Designing a minibinder for HypA

The target is the bacterial hydrogenase maturation factor HypA.

Target sequence: MHEISLVQNLLQQLRDIARENNASRVLRVTMLIGPLSGVVVDSFTFGFDILAREDDLFRDATLDIVVPSAIFRCSSCGHQEETDGERPECCAACGDRIIIAHGGDDLILQQVEME

Starting binder sequence: QPEDAFDFLFKILSKHQYEFYRLYKFIKENGKEELLDILIEVIKSADSDESFESILSKAAAKNKEFKEIVRKFRQ

Structure prediction before any mutation:
């Protein structure tokens, strides 16, 4: 995964939103980075810090990153387990080994504050 | 012109993403964030096919404090 490309896409999305709203500055950007997305948070932050410097729109911007818990669901009994991203070896309720991730691979622009 | 500079910066950073990430992290760990502006200037003036090591050498040549950081980074 190339975090720089993801950041470039984010910044373009933010420019479009700012243009549509006649905003002159982005103040806060909240990104939800799924624990199963394969995105390295520090590398994403690096890309943002460097690429955002080229545009005055982002001179006051704060990047907040949210990494939610991963959710795994047992295919046999439906038991759900929240983890920090580690897949359980088996279901804690019934012992079955067929456990499926529910989401967690997303990269979502959760909130943007502009003025 | 600003759009061309951003696209070029993006292109060079993408080619050497891991190396620039490591350098960025090293600069921050050493409390030298002010050097990032110099790094960006050097990247923007680089040739499109320039290697990471050549860019690093150019930055070191431009600034004595950056030269010291590069010396430590290469160890």
């Amino acid at each position: 995964m190339h975090e720089i490309s993801l950041v470039q896409n984010l910044l373009q999305q933010l420019r479009d939103i700012a243009r549509e709203n006649n905003a002159s500055r982005v103040l806060r950007v909240t990104m939800l980075i799924g624990p199963l997305s394969g995105v390295v948070v520090d590398s994403f932050t690096f890309g943002f810090d460097i690429l955002a410097r080229e545009d005055d729109l982002f001179r006051d911007a704060t990047l907040d990153i949210v990494v939610p818990s991963a959710i795994f669901r047992c295919s046999s009994c439906g038991h759900q387990e929240e983890t920090d991203g580690e897949r359980p070896e088996c279901c804690a309720a019934c012992g079955d080994r067929i456990i499926i991730a529910h989401g967690g691979d997303d990269l979502i622009l959760q909130q943007v504050e502009m003025e | 012109q600003p759009e061309d500079a951003f696209d070029f910066l993006f292109k060079i950073l993408s080619k050497h993403q891991y190396e620039f990430y490591r350098l960025y992290k090293f600069i921050k760990e050493n409390g030298k964030e002010e050097l990032l502006d110099i790094l960006i200037e050097v990247i923007k003036s680089a040739d499109s096919d320039e290697s990471f090591e050549s860019i690093l050498s150019k930055a070191a040549a431009k600034n004595k404090e950056f030269k010291e950081i590069v010396r430590k980074f290469r160890q």

All structures and binding changes here are computed predictions, not laboratory measurements.

1. Q: How does the binder mutation pair F20Y/L36F change affinity for the target? A: It probably lowers it, so the starting design remains the reference. F20, in helix 2, packs against the target's F46, and L36, in helix 3, against its I50 and R53. The mutant has no reliable placement. Either larger side chain may crowd the interface.

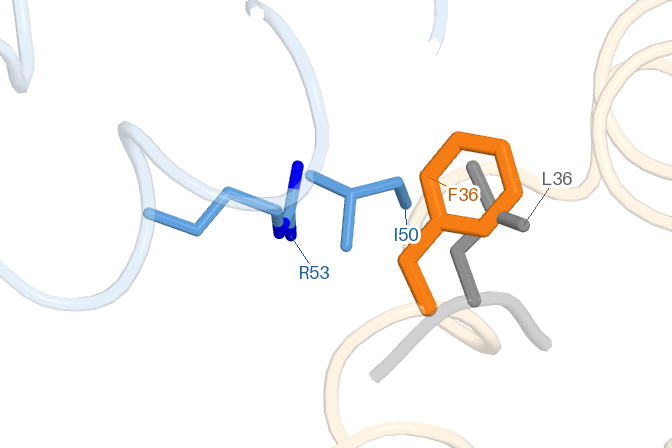
L36F beside the target's I50 and R53, with the old side chain gray, the new one orange and target residues blue. In every panel, a dashed line is a polar contact in that particular model; the text goes by what most predictions agree on, which may be fewer bonds.

2. Q: Does L9Q give the target a stronger partner than the reference? A: No, a weaker one is predicted. L9, in helix 1, lies against the target's L51 and E54. With glutamine, the binder's position becomes uncertain, perhaps because a polar amide covers the target's leucine poorly.

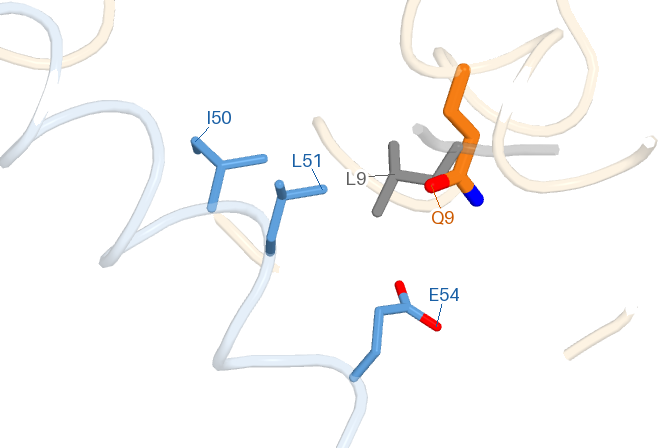
L9Q with the target's I50, L51 and E54.

3. Q: What is S14K likely to do to binding? A: Likely nothing, and it is not kept. S14, in helix 1, only grazes the target's I4. Lysine also reaches the target's S5, but both contacts are faint.

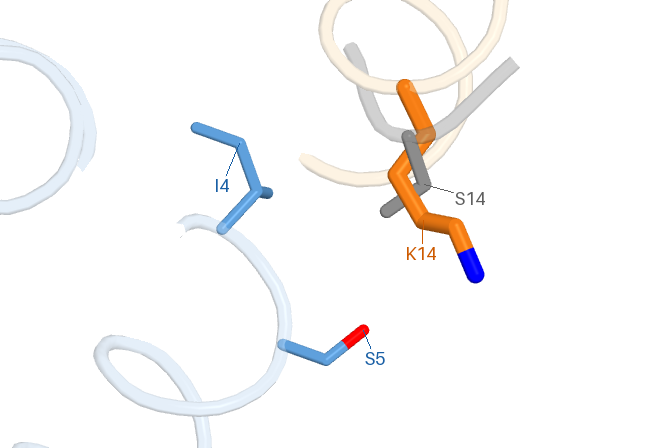
S14K with the target's I4 and S5.

4. Q: How does F20V change affinity? A: It probably lowers it. The reference sets an aromatic ring against the target's F46, whereas the mutant cannot be placed with confidence. Valine is still hydrophobic but may be too short to replace that ring.

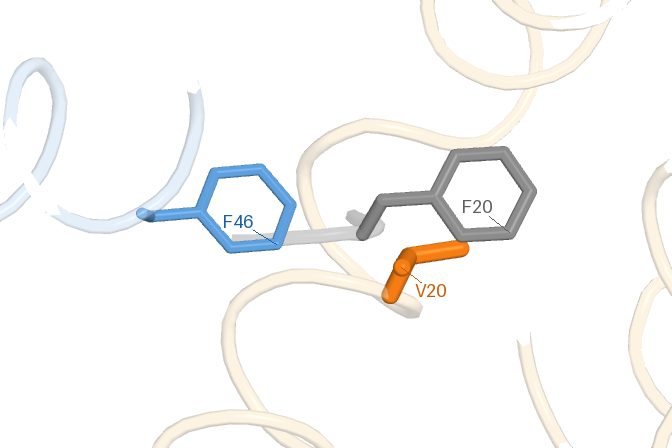
F20V with the target's F46.

5. Q: Does Q17N/D37W make a stronger partner? A: No, the prediction is a weaker one. Q17, in helix 2, rests on the target's I4, and D37, in helix 3, forms a salt bridge with its R53. No dependable binding mode emerges. Asparagine shortens the reach and tryptophan removes the charge, so either could be responsible.

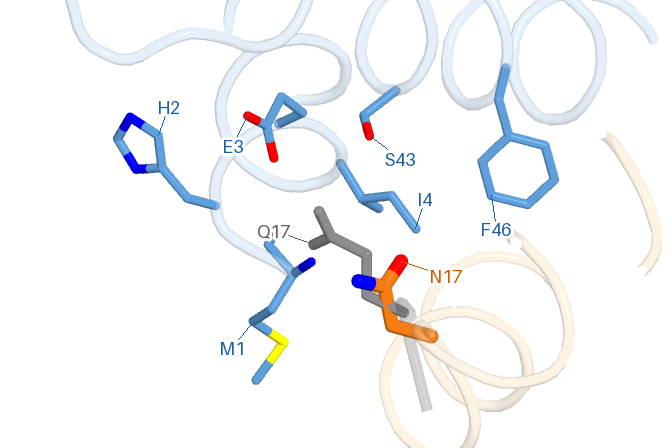
Q17N with the target's M1, I4, F46 and nearby residues.

6. Q: What is L13V/Q17F likely to do to binding? A: Likely little, so the reference stands. L13, in helix 1, contacts the target's I50 and L51, while valine meets its I4 and F46 instead. F17 keeps the contact with the target's I4 and adds M1 and F46, but the binder's L36 loses the target's I50. Hydrophobic gains and losses may cancel.

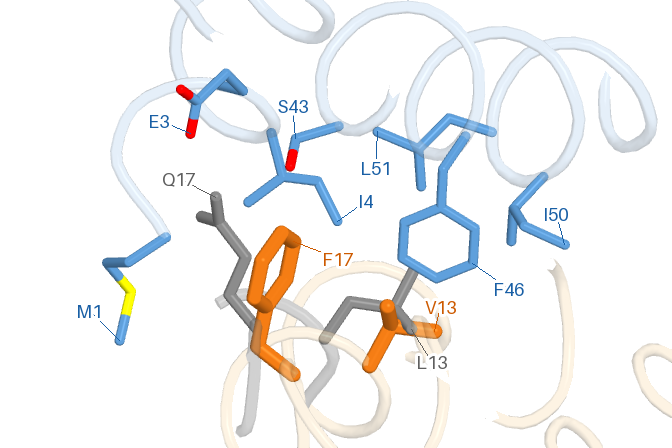
L13V/Q17F with target residues including M1, I4, F46, I50 and L51.

7. Q: How does F6P/Y21R change affinity? A: It probably lowers it. F6, in helix 1, covers the target's Q8, L11 and L51, whereas proline makes no lasting contact. Y21, in helix 2, lies on the target's D42, S43 and F46; arginine keeps only S43, adding a hydrogen bond. Both positions give up packing, and their effects cannot be separated.

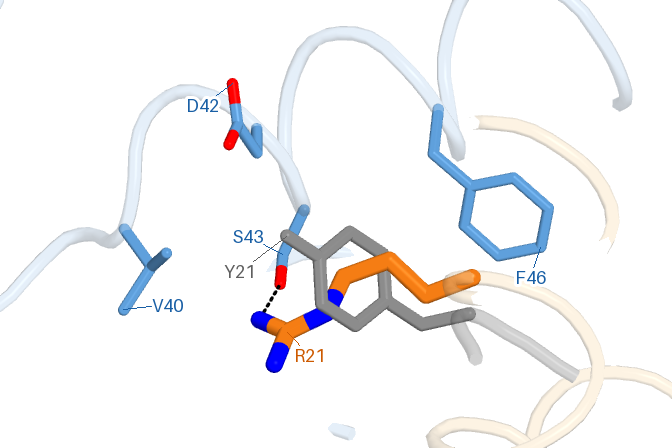
Y21R with the target's V40, D42, S43 and F46.

8. Q: Is L9D/F10L a stronger partner for the target? A: No, it is expected to be weaker. In helix 1, L9 meets the target's L51 and E54, and F10 its I4, S5, Q8 and L51. The mutant's placement is unclear. Aspartate near the target's acidic E54 is a plausible problem, though leucine's share is unknown.

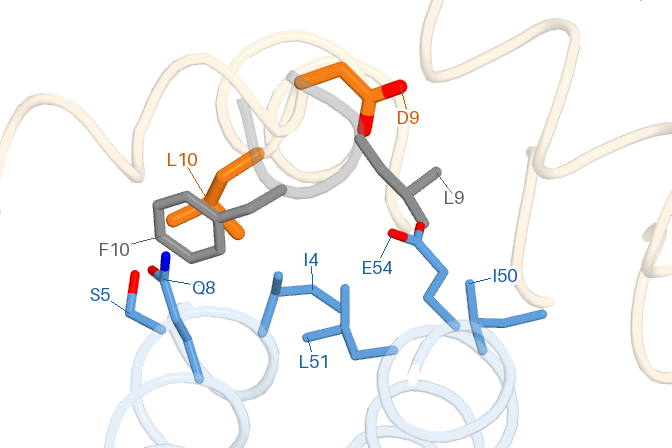
L9D/F10L with target residues including I4, Q8, L51 and E54.

9. Q: What is F10K/Q17N likely to do to binding? A: Likely diminish it. Both original residues touch the target's I4, and the mutant finds no convincing fit. Lysine may be unwelcome between the target's I4 and L51, but Q17N also appears in mutant 5 and could contribute.

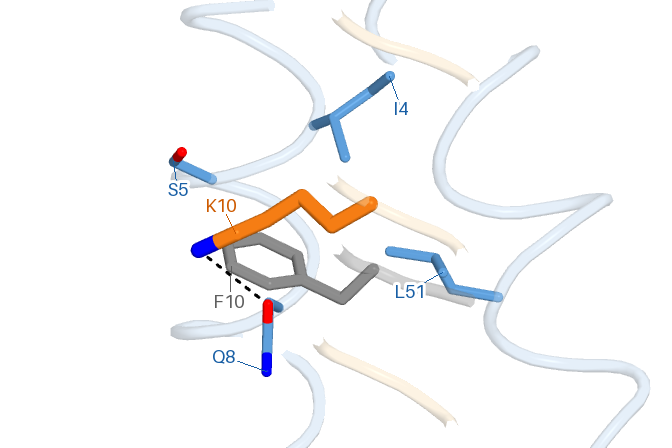
F10K with the target's I4, S5, Q8 and L51.

10. Q: How does L13K change affinity? A: It probably lowers it sharply. L13 sits against the target's I50 and L51, and with lysine the complex is no longer reliably modelled. Since valine is tolerated in mutant 6, the likely cost is burying a charge among hydrophobic side chains.

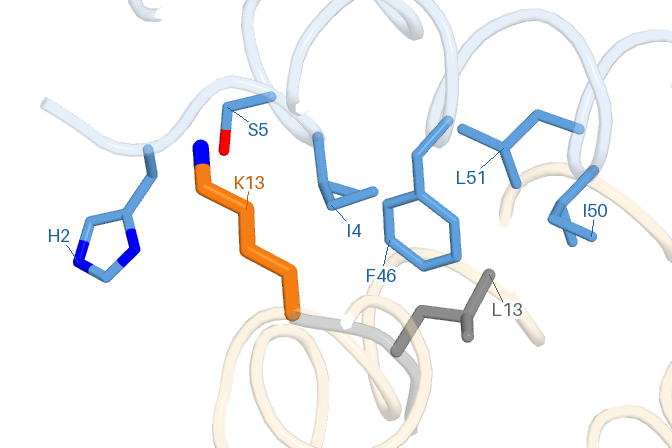
L13K, overlaid on the reference pose, with target residues including I4, F46, I50 and L51.

11. Q: Does F10I give the target a stronger partner? A: Yes, a stronger one is predicted, and it becomes the reference. Isoleucine retains the target's I4, Q8 and L51 and releases S5. The binder's F6 trades the target's Q8 for E54, and its L13 leaves the target's L51. A compact hydrophobic side chain may seat helix 1 better, though the contacts alone do not explain the gain.

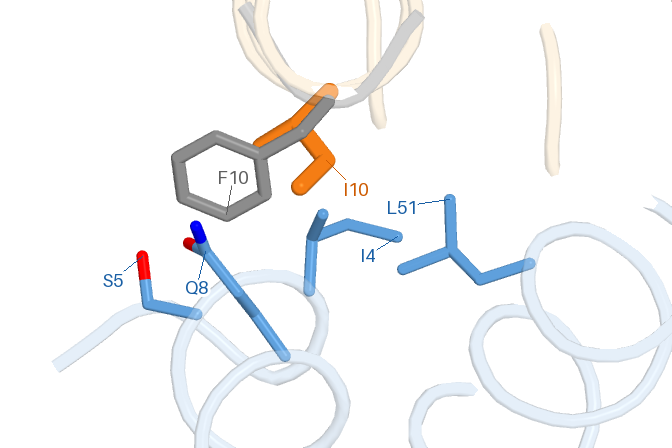
F10I with the target's I4, S5, Q8 and L51.

12. Q: What is L9F likely to do to binding? A: Likely diminish it greatly. Leucine contacts the target's L51 and E54, phenylalanine its I50 and L51. The binder's L13 picks up the target's I4, while its I40 loses the target's E54. The ring may force a poorer arrangement; alongside L9Q, this suggests that shape matters as well as hydrophobicity.

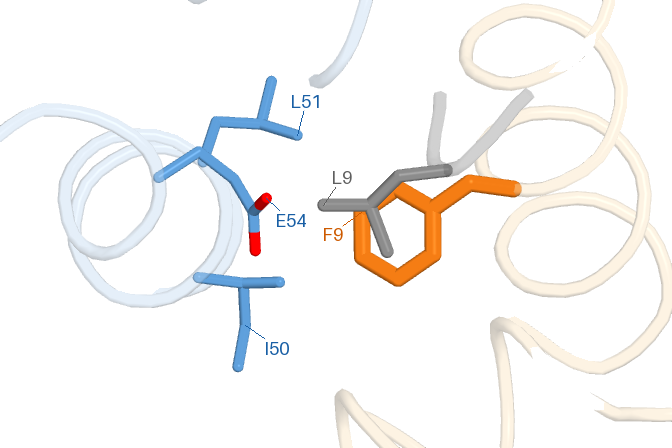
L9F with the target's I50, L51 and E54.

13. Q: How does Y24R change affinity? A: It probably lowers it substantially. Y24, in helix 2, packs on the target's F46 and D49 and hydrogen-bonds to D49. Arginine could in principle pair with that aspartate, yet the mutant has no trustworthy placement. Charge apparently cannot replace the ring and its hydroxyl.

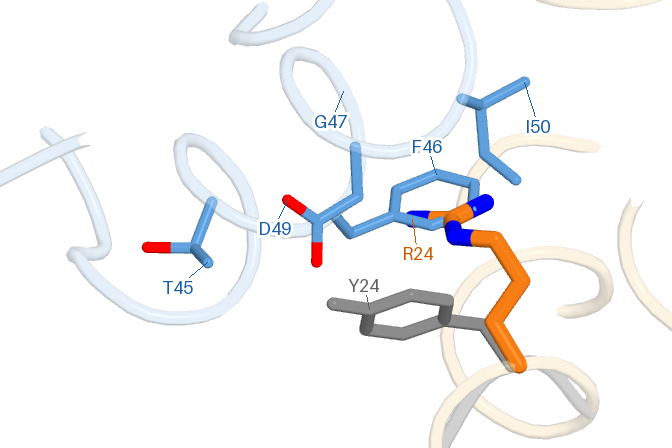
Y24R, overlaid on the reference pose, with target residues including F46, D49 and I50.

14. Q: Is Y21L a stronger partner than the reference? A: No, it is predicted to be equivalent and is not adopted. Leucine touches the target's D42 and F46 just as tyrosine does, although the binder's L36 loses the target's I50. This position seems not to require a ring.

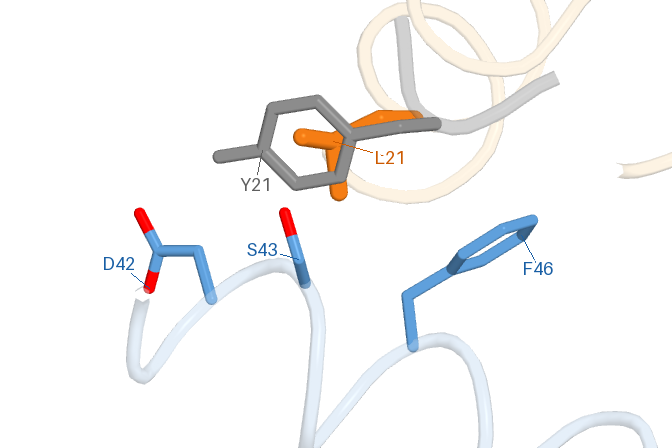
Y21L with the target's D42, S43 and F46.

15. Q: What is S14K/Y21L likely to do to binding? A: Likely enhance it, and both mutations enter the reference. Where serine brushes the target's I4, lysine packs against it and hydrogen-bonds to the target's S5. L21 keeps the target's D42 and F46. The binder's L9, L36 and I40 lose the target's L51, I50 and E54, respectively. Comparison with mutant 14 points to K14, but its neutral result in mutant 3 suggests that it needs I10, L21 or both.

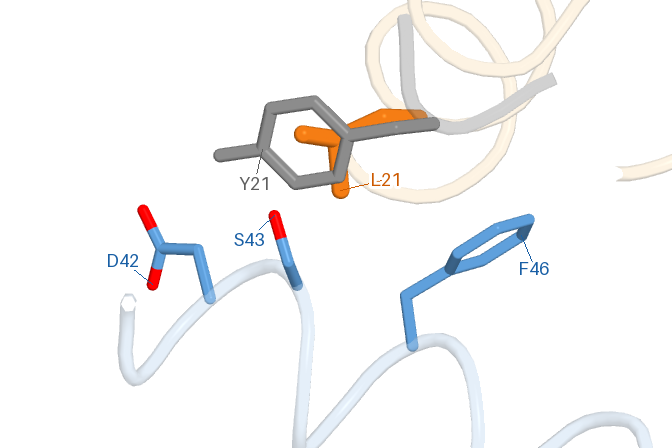
Y21L with the target's D42, S43 and F46.

16. Q: How does F20H change affinity? A: It probably lowers it. Histidine still meets the target's F46, and the binder's L9 regains the target's L51, but its L21 loses the target's D42. A smaller, more polar ring presumably partners phenylalanine less well.

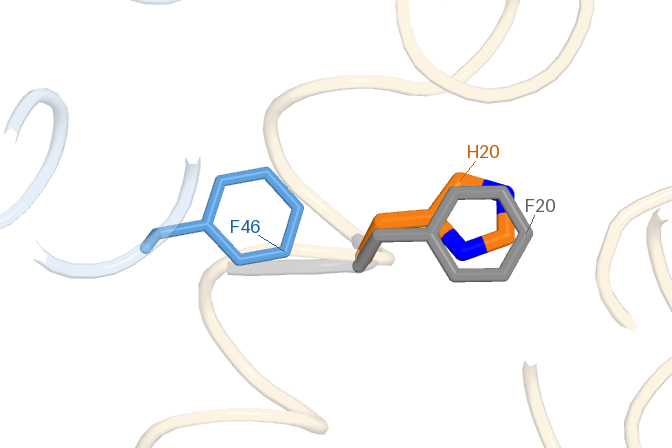
F20H with the target's F46.

17. Q: Does E33D/D37E give the target a stronger partner? A: Yes, a stronger one is predicted, making it the new reference. In helix 3, E33 has a backbone hydrogen bond with the target's R53, which D33 only skims. D37 forms salt bridges with the target's R53 and R59, and E37 with R53 alone. The binder's K28 also comes near the like charge of the target's R53. These contacts do not explain the gain, and neither mutation is tested alone.

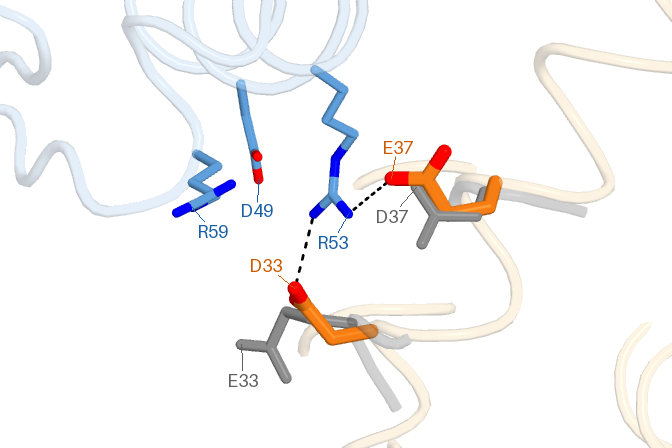
E33D/D37E with the target's D49, R53 and R59.

The best design carries F10I/S14K/Y21L/E33D/D37E. It is predicted to bind far better than the start, with a confidently modelled interface.

Final binder sequence: QPEDAFDFLIKILKKHQYEFLRLYKFIKENGKDELLEILIEVIKSADSDESFESILSKAAAKNKEFKEIVRKFRQ

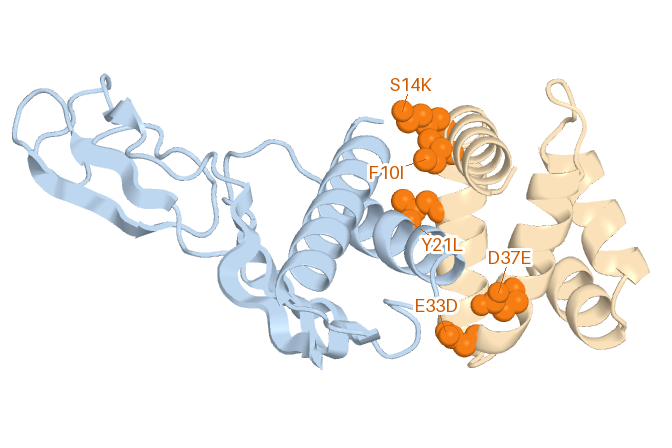
The final complex, with the target pale blue, the binder pale orange and side chains that differ from the start as orange spheres.

The predictions favor hydrophobic side chains of suitable size over the target's I4, F46, I50 and L51. In binder helix 1, that means isoleucine at 10 and a nonpolar residue at 13, with F6 and L9 retained. In helix 2, the target's F46 is best served by F20 and Y24, with leucine or tyrosine at 21. In helix 3, L36 and I40 cover the target's I50 and R53.

Around this core, the favored design has complementary polar groups. The binder's K14 hydrogen-bonds to the target's S5, Q17 to the backbone of its M1, and Y24 to its D49. Salt bridges join the binder's K25, K28, E37 and K44 to the target's D42, D49, R53 and E54, respectively, though none is tested in isolation.

The predictions argue most strongly against lysine at binder position 13, phenylalanine at 9 and arginine at 24. They also disfavor a polar residue at 9 and a smaller or more polar one at 20.